Engineer: The target is a putative bacterial nucleotidyltransferase: MAEVPVEIENILRKYIARVKQRKQVSKAYLYGSYAKGSAGRWSDIDIAIISPDFSHDLFDERVFLMKEALRLDDRIEPSPFRPEDFTLDNPLVNEISSSGIEISTD

The starting binder is a nanobody: EVQLLESGGGEVQPGGSLRLSCAASGFTVDDYLMSWYRQAPGKQREWVSVIFDAGKTLYAESVKGRFTISRDNAKNTLYLQMSSLRAEDTAVYYCAKADFRDYRITRVYWGQGTLVTVKP

Here is the predicted structure of the unmutated complex.
Amino acid sequence: MAEVPVEIENILRKYIARVKQRKQVSKAYLYGSYAKGSAGRWSDIDIAIISPDFSHDLFDERVFLMKEALRLDDRIEPSPFRPEDFTLDNPLVNEISSSGIEISTD
Amino acid sequence: EVQLLESGGGEVQPGGSLRLSCAASGFTVDDYLMSWYRQAPGKQREWVSVIFDAGKTLYAESVKGRFTISRDNAKNTLYLQMSSLRAEDTAVYYCAKADFRDYRITRVYWGQGTLVTVKP
């Protein structure tokens, strides 16, 4: 399992804290190159945010999540999910389940 | 008055490419969140791509790596470069300008749409 750099973990904890000011966060997962240990200096920080508070129009929630990311670190690339949509039928969820790293939401 | 006029749609073979344009008037495209949506026959309109006023771009997973959103401030025009087109990309494509408040979209202005048909 890839080790998450301390800098990345710290950034994501701050990011989740900012999101929680407005929405519950039930689960969060780092995925993509940082989770696989293949990240370079310019890699996106891919994070999945699962919230029962997200509307079914996830584009609005993606805009919200990205506006928060831009205030902290523009490498953050968020993907919103409602809990019921976080299923293995979704290819992205399958990737997250296989190589993703859960980030504490506490 | 906000106006959005899409162009560049047409018929294309699978694997082909098209560039869509959205000429804007009544505002400056660089100052706003600009997006592309599409609506396939019998389906709900779905988001395709967005470019933020700061320049960050995001894509729907189904088009990531194949489509590129961009803008040209001198022409006040939004673009969508589409490549590796597939039959499921067949849809009317819409340019959209979004206003937002409190980190949420509050109003969307739509163009009239341009049809893209990817032959089977």

What does the site look like?

Analyst: It is mostly helical. Target residues F59, V63, F64, M66, L70 and L92 offer nonpolar surface, alongside charged R22, D60, R62, K67 and E68. Strands add I76 and E77, and loops add D44 and D74. Numbering is sequential along each chain, with no antibody scheme. Every structure and outcome here is computed rather than measured.

Engineer: The first trial makes L33Y+Y103N in the binder's CDR1 and CDR3 loops. What happens?

Analyst: Computed binding goes down. Position 33 gains an aromatic ring while 103 loses one. Neither the start nor this variant has a reliable placement on the target, so contacts cannot explain the drop.

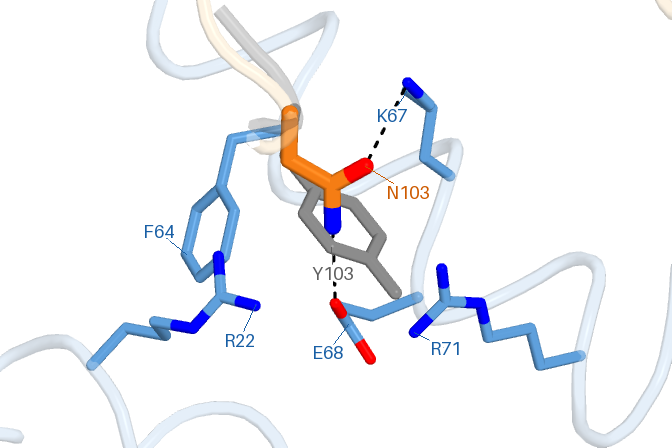
Y103N is shown with the old side chain gray, the new one orange, and target R22, F64, K67, E68 and R71 blue. These views use one predicted model apiece and draw its polar contacts as dashes; only those that persist from model to model count as bonds in the text.

Engineer: Back on the starting design, what about Y103P alone?

Analyst: The modelled interaction gets weaker. Proline removes the aromatic ring and restricts the backbone of CDR3. Either could matter, but the pose is too uncertain to tell.

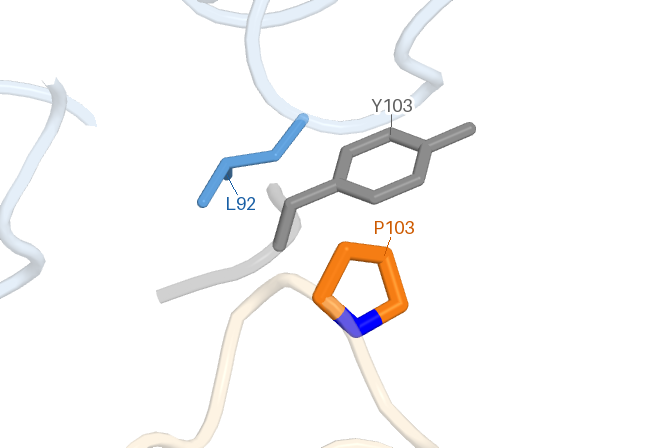
Y103P is shown near target L92, with the old binder laid onto the new pose.

Engineer: And F52L, in the binder's CDR2?

Analyst: It is expected to be a weaker binder than the start. Leucine is still nonpolar, so phenylalanine's size or flat shape may be what counts, though there are no dependable contacts to confirm that.

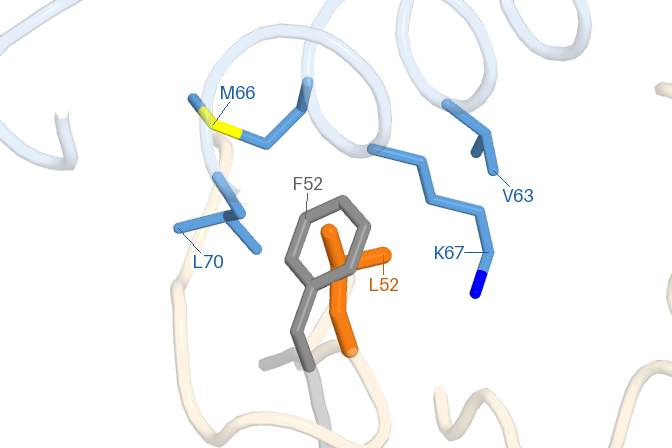
F52L is shown with target V63, M66, K67 and L70.

Engineer: How does K56H+Y103Q fare?

Analyst: Predicted binding falls. CDR2 trades a long, positive lysine for a shorter, mostly neutral histidine, and CDR3 trades a ring for an amide. With two changes and no settled pose, neither can be singled out.

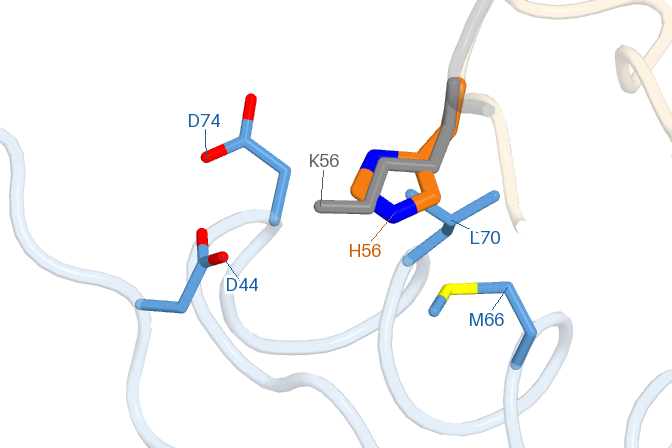
K56H appears beside target D44, M66, L70 and D74.

Engineer: What if both changes are in CDR2, as in F52I+K56Y?

Analyst: That weakens the modelled interaction. Binder position 52 loses its ring again, consistent with the leucine result, but 56 also loses its charge. The placement remains unresolved.

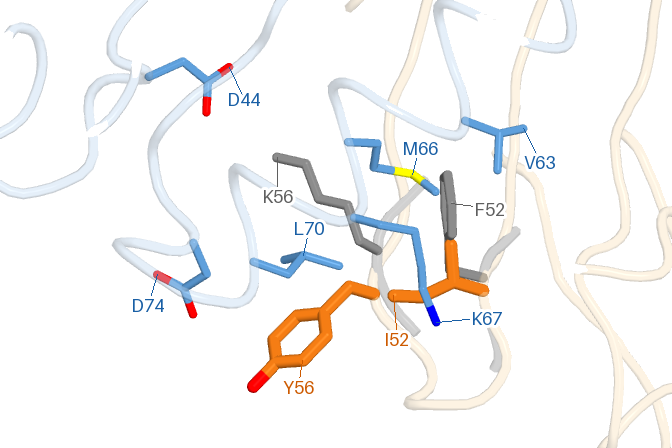
F52I+K56Y is drawn with target D44, V63, M66, K67, L70 and D74.

Engineer: What does L58D+Y103R do?

Analyst: Computed binding drops below that of the start. A negative charge replaces a leucine in CDR2, and a positive one replaces the CDR3 tyrosine. Charges are costly to bury without partners, although the uncertain pose leaves open whether that happens here.

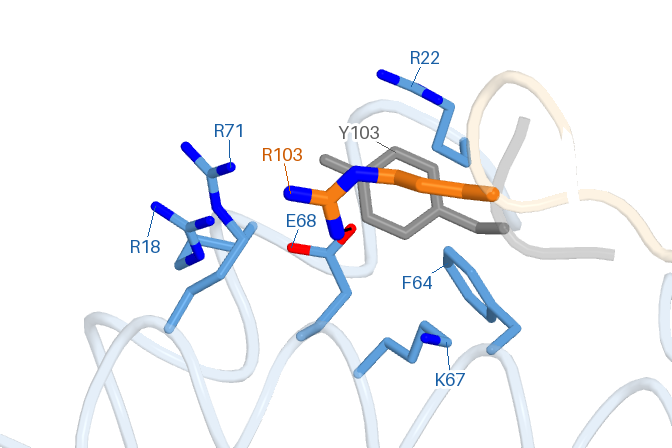
Y103R is shown among target R18, R22, F64, K67, E68 and R71.

Engineer: And D53A by itself?

Analyst: This variant is expected to bind more weakly. Alanine strips a carboxylate from CDR2, which suggests the acid is useful, but neither model reliably identifies a partner for it.

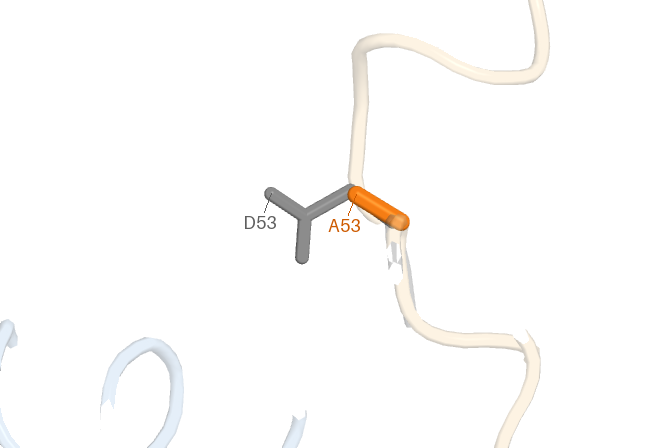
D53A is shown with the old binder laid onto the new pose and no target residue close enough to draw.

Engineer: What comes of V50Y, also in CDR2?

Analyst: The modelled interaction weakens. Tyrosine is much bulkier than valine and may not fit, an inference from chemistry alone, since the pose is unreliable.

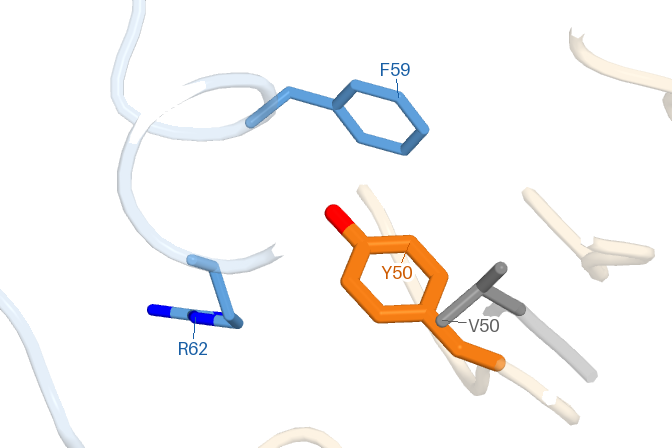
V50Y appears with target F59 and R62.

Engineer: How about two tryptophans, K56W+Y103W?

Analyst: Computed binding goes down, and the start remains the best design so far. Larger rings in CDR2 and CDR3 offer more surface to bury, yet no convincing placement emerges to explain the result.

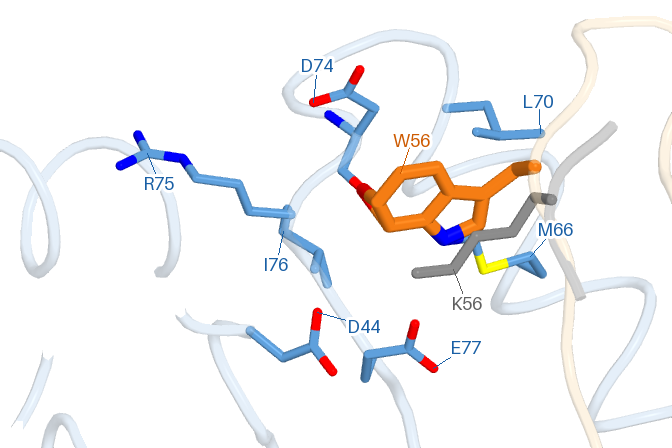
K56W is drawn with target D44, M66, L70, D74, R75, I76 and E77.

Engineer: What happens with F100Y, in CDR3?

Analyst: The modelled interaction gets far stronger. The nanobody now has a well-defined pose, with its Y100 lying against target V63 and K67. The change adds only a hydroxyl. A ring with a polar tip plausibly suits this border between nonpolar and charged surface, though no specific hydrogen bond accounts for the gain. F100Y is carried forward in the best design so far.

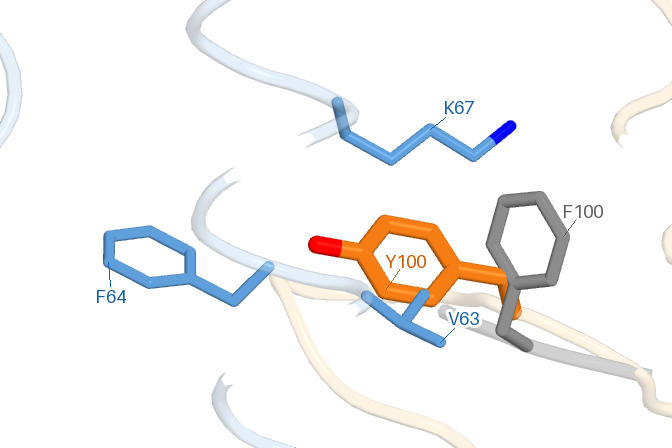
F100Y is shown with target V63, F64 and K67.

Engineer: From there, what does Y100N do?

Analyst: Computed binding falls sharply. The ring that rests on target V63 and K67 is gone, and the pose becomes uncertain again. Asparagine is polar but short, while phenylalanine has the ring without the hydroxyl, so this position appears to need both of tyrosine's features.

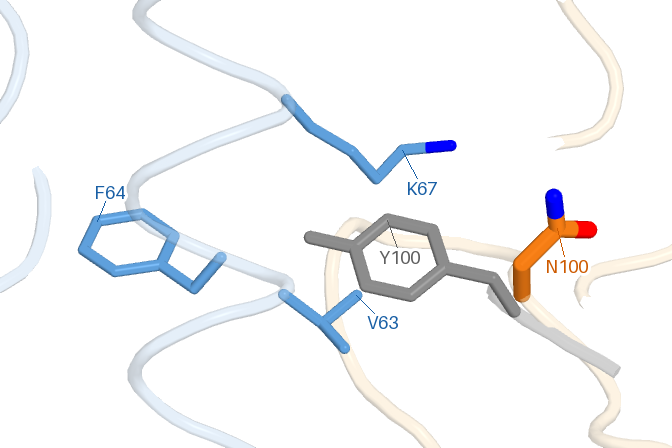
Y100N is shown with target V63, F64 and K67.

Engineer: And L58D+Y100G, on the F100Y design?

Analyst: It is expected to be a much weaker binder. Beforehand, binder L58 sits against target R62, M66 and E77, and Y100 against V63 and K67. Afterwards there is no dependable pose. Aspartate could repel target E77, and glycine removes the side chain at 100 entirely, so either change might be responsible.

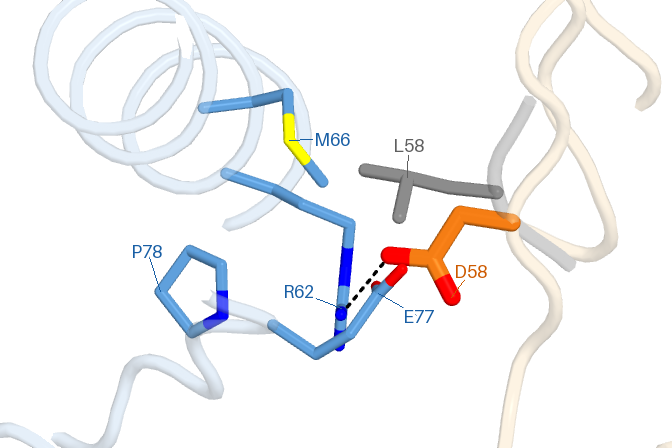
L58D appears beside target R62, M66, E77 and P78.

Engineer: Keeping Y100, how does L33I+D53E compare?

Analyst: Computed binding goes up, making this the best design so far, and both changes are kept. In CDR1, L33 rests on target V63, whereas I33 only grazes V63 and K67. In CDR2, E53 forms a salt bridge with target K67, just as D53 does. Glutamate's extra carbon may let it reach the lysine more comfortably, and the bridge may explain why D53A does poorly. Still, the contacts show no obvious gain, and neither change is tested alone.

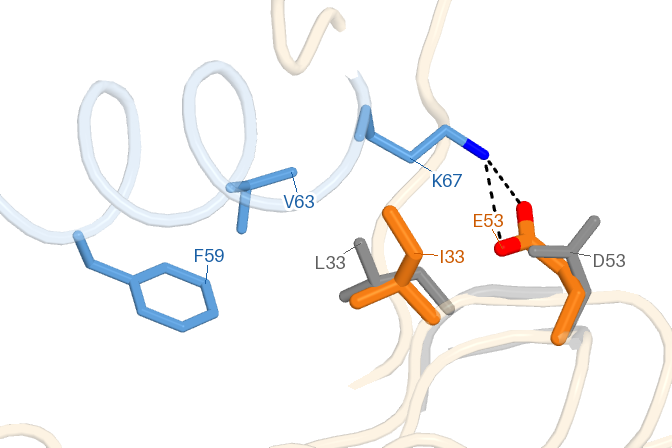
L33I+D53E is drawn with target F59, V63 and K67.

Engineer: On that design, what about L58Q+I105E, in CDR2 and CDR3?

Analyst: The modelled interaction gets much weaker. Binder I105 lies against target F59, D60 and V63, but E105 finds no lasting contact, perhaps because an acid suits neither the nonpolar patch nor D60. Binder Q58 keeps leucine's contacts with target M66 and E77, loses R62, and hydrogen bonds to the backbone of P78.

The pose also shifts. Binder I33, S35 and Y103 gain packing against target V63, F59 and R71, respectively, while binder F52, K56 and Y100 lose theirs against K67, E77 and F64. New contacts evidently need not repay those lost, and neither change is kept.

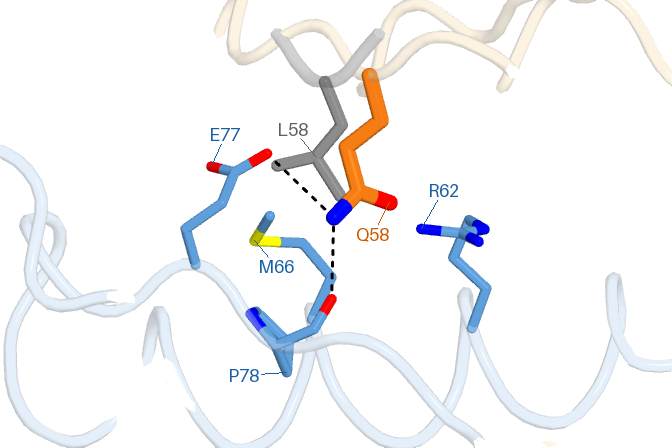
L58Q is shown with target R62, M66, E77 and P78.

Engineer: What does F52L+D99P do to the best design so far?

Analyst: Predicted binding drops steeply. Binder F52 nestles among target V63, M66, K67 and L70, and the variant cannot be placed reliably. Leucine may cover that patch less well, in keeping with F52L alone. Binder D99 has no stable target contact, but proline there could reshape CDR3 right beside Y100.

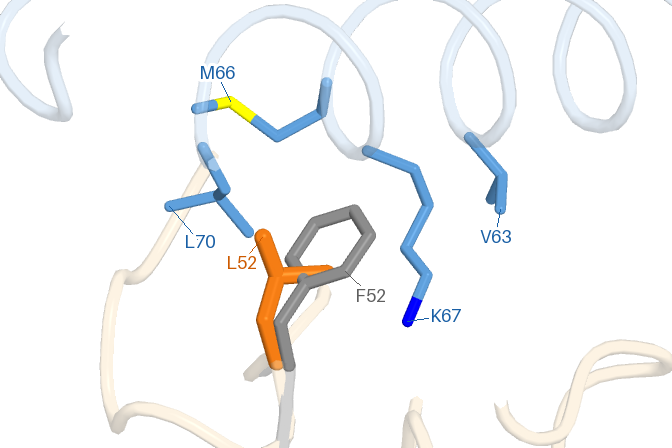
F52L is shown with target V63, M66, K67 and L70, with the variant laid onto the earlier design's pose.

Engineer: And F52Y+I105L, from the same design?

Analyst: It is expected to be a far weaker binder. The pose that holds binder F52 against target V63, M66, K67 and L70, and I105 against F59, D60 and V63, gives way to an uncertain one. The added hydroxyl may be hard to bury, or leucine's different branching may fit poorly. The trial cannot separate the two.

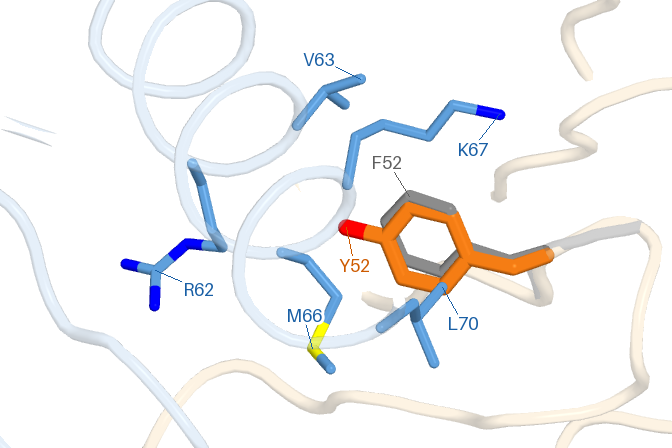
F52Y is shown with target R62, V63, M66, K67 and L70, with the variant laid onto the earlier design's pose.

Engineer: Which design comes out best overall?

Analyst: The one carrying L33I+D53E+F100Y, which has a confidently modelled interface and is predicted to bind far more strongly than the start: EVQLLESGGGEVQPGGSLRLSCAASGFTVDDYIMSWYRQAPGKQREWVSVIFEAGKTLYAESVKGRFTISRDNAKNTLYLQMSSLRAEDTAVYYCAKADYRDYRITRVYWGQGTLVTVKP

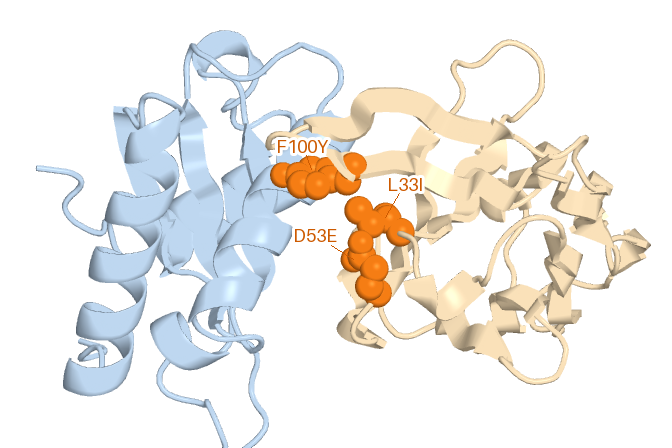
The whole final complex is shown with the target pale blue, the binder pale orange, and the side chains changed by L33I+D53E+F100Y as orange spheres.

Engineer: So what does this target want from a binder?

Analyst: The predictions favor nonpolar cover for its helical patch. Binder F52 spans target V63, M66, K67 and L70, and binder L58 meets R62, M66 and E77. Binder V50 and I105 join framework Y37 and W47 around target F59, while framework E61 touches target L92. Tyrosine is favored at binder position 100, against target V63, F64 and K67, and has the clearest support from single changes. Binder Y103 also rests on target F64 and hydrogen bonds to R22.

Around that patch, the models favor complementary charges: an acid at binder position 53 for target K67, and binder K56 and framework K64 for target E77. K56 also hydrogen bonds to the backbone of target D74.

Single changes in the binder argue against tyrosine at 50, leucine at 52, alanine at 53, phenylalanine or asparagine at 100, and proline at 103. Paired changes suggest, less firmly, keeping lysine at 56, leucine at 58 and isoleucine at 105, and avoiding acids where the binder meets nonpolar surface beside the target's own negative charges.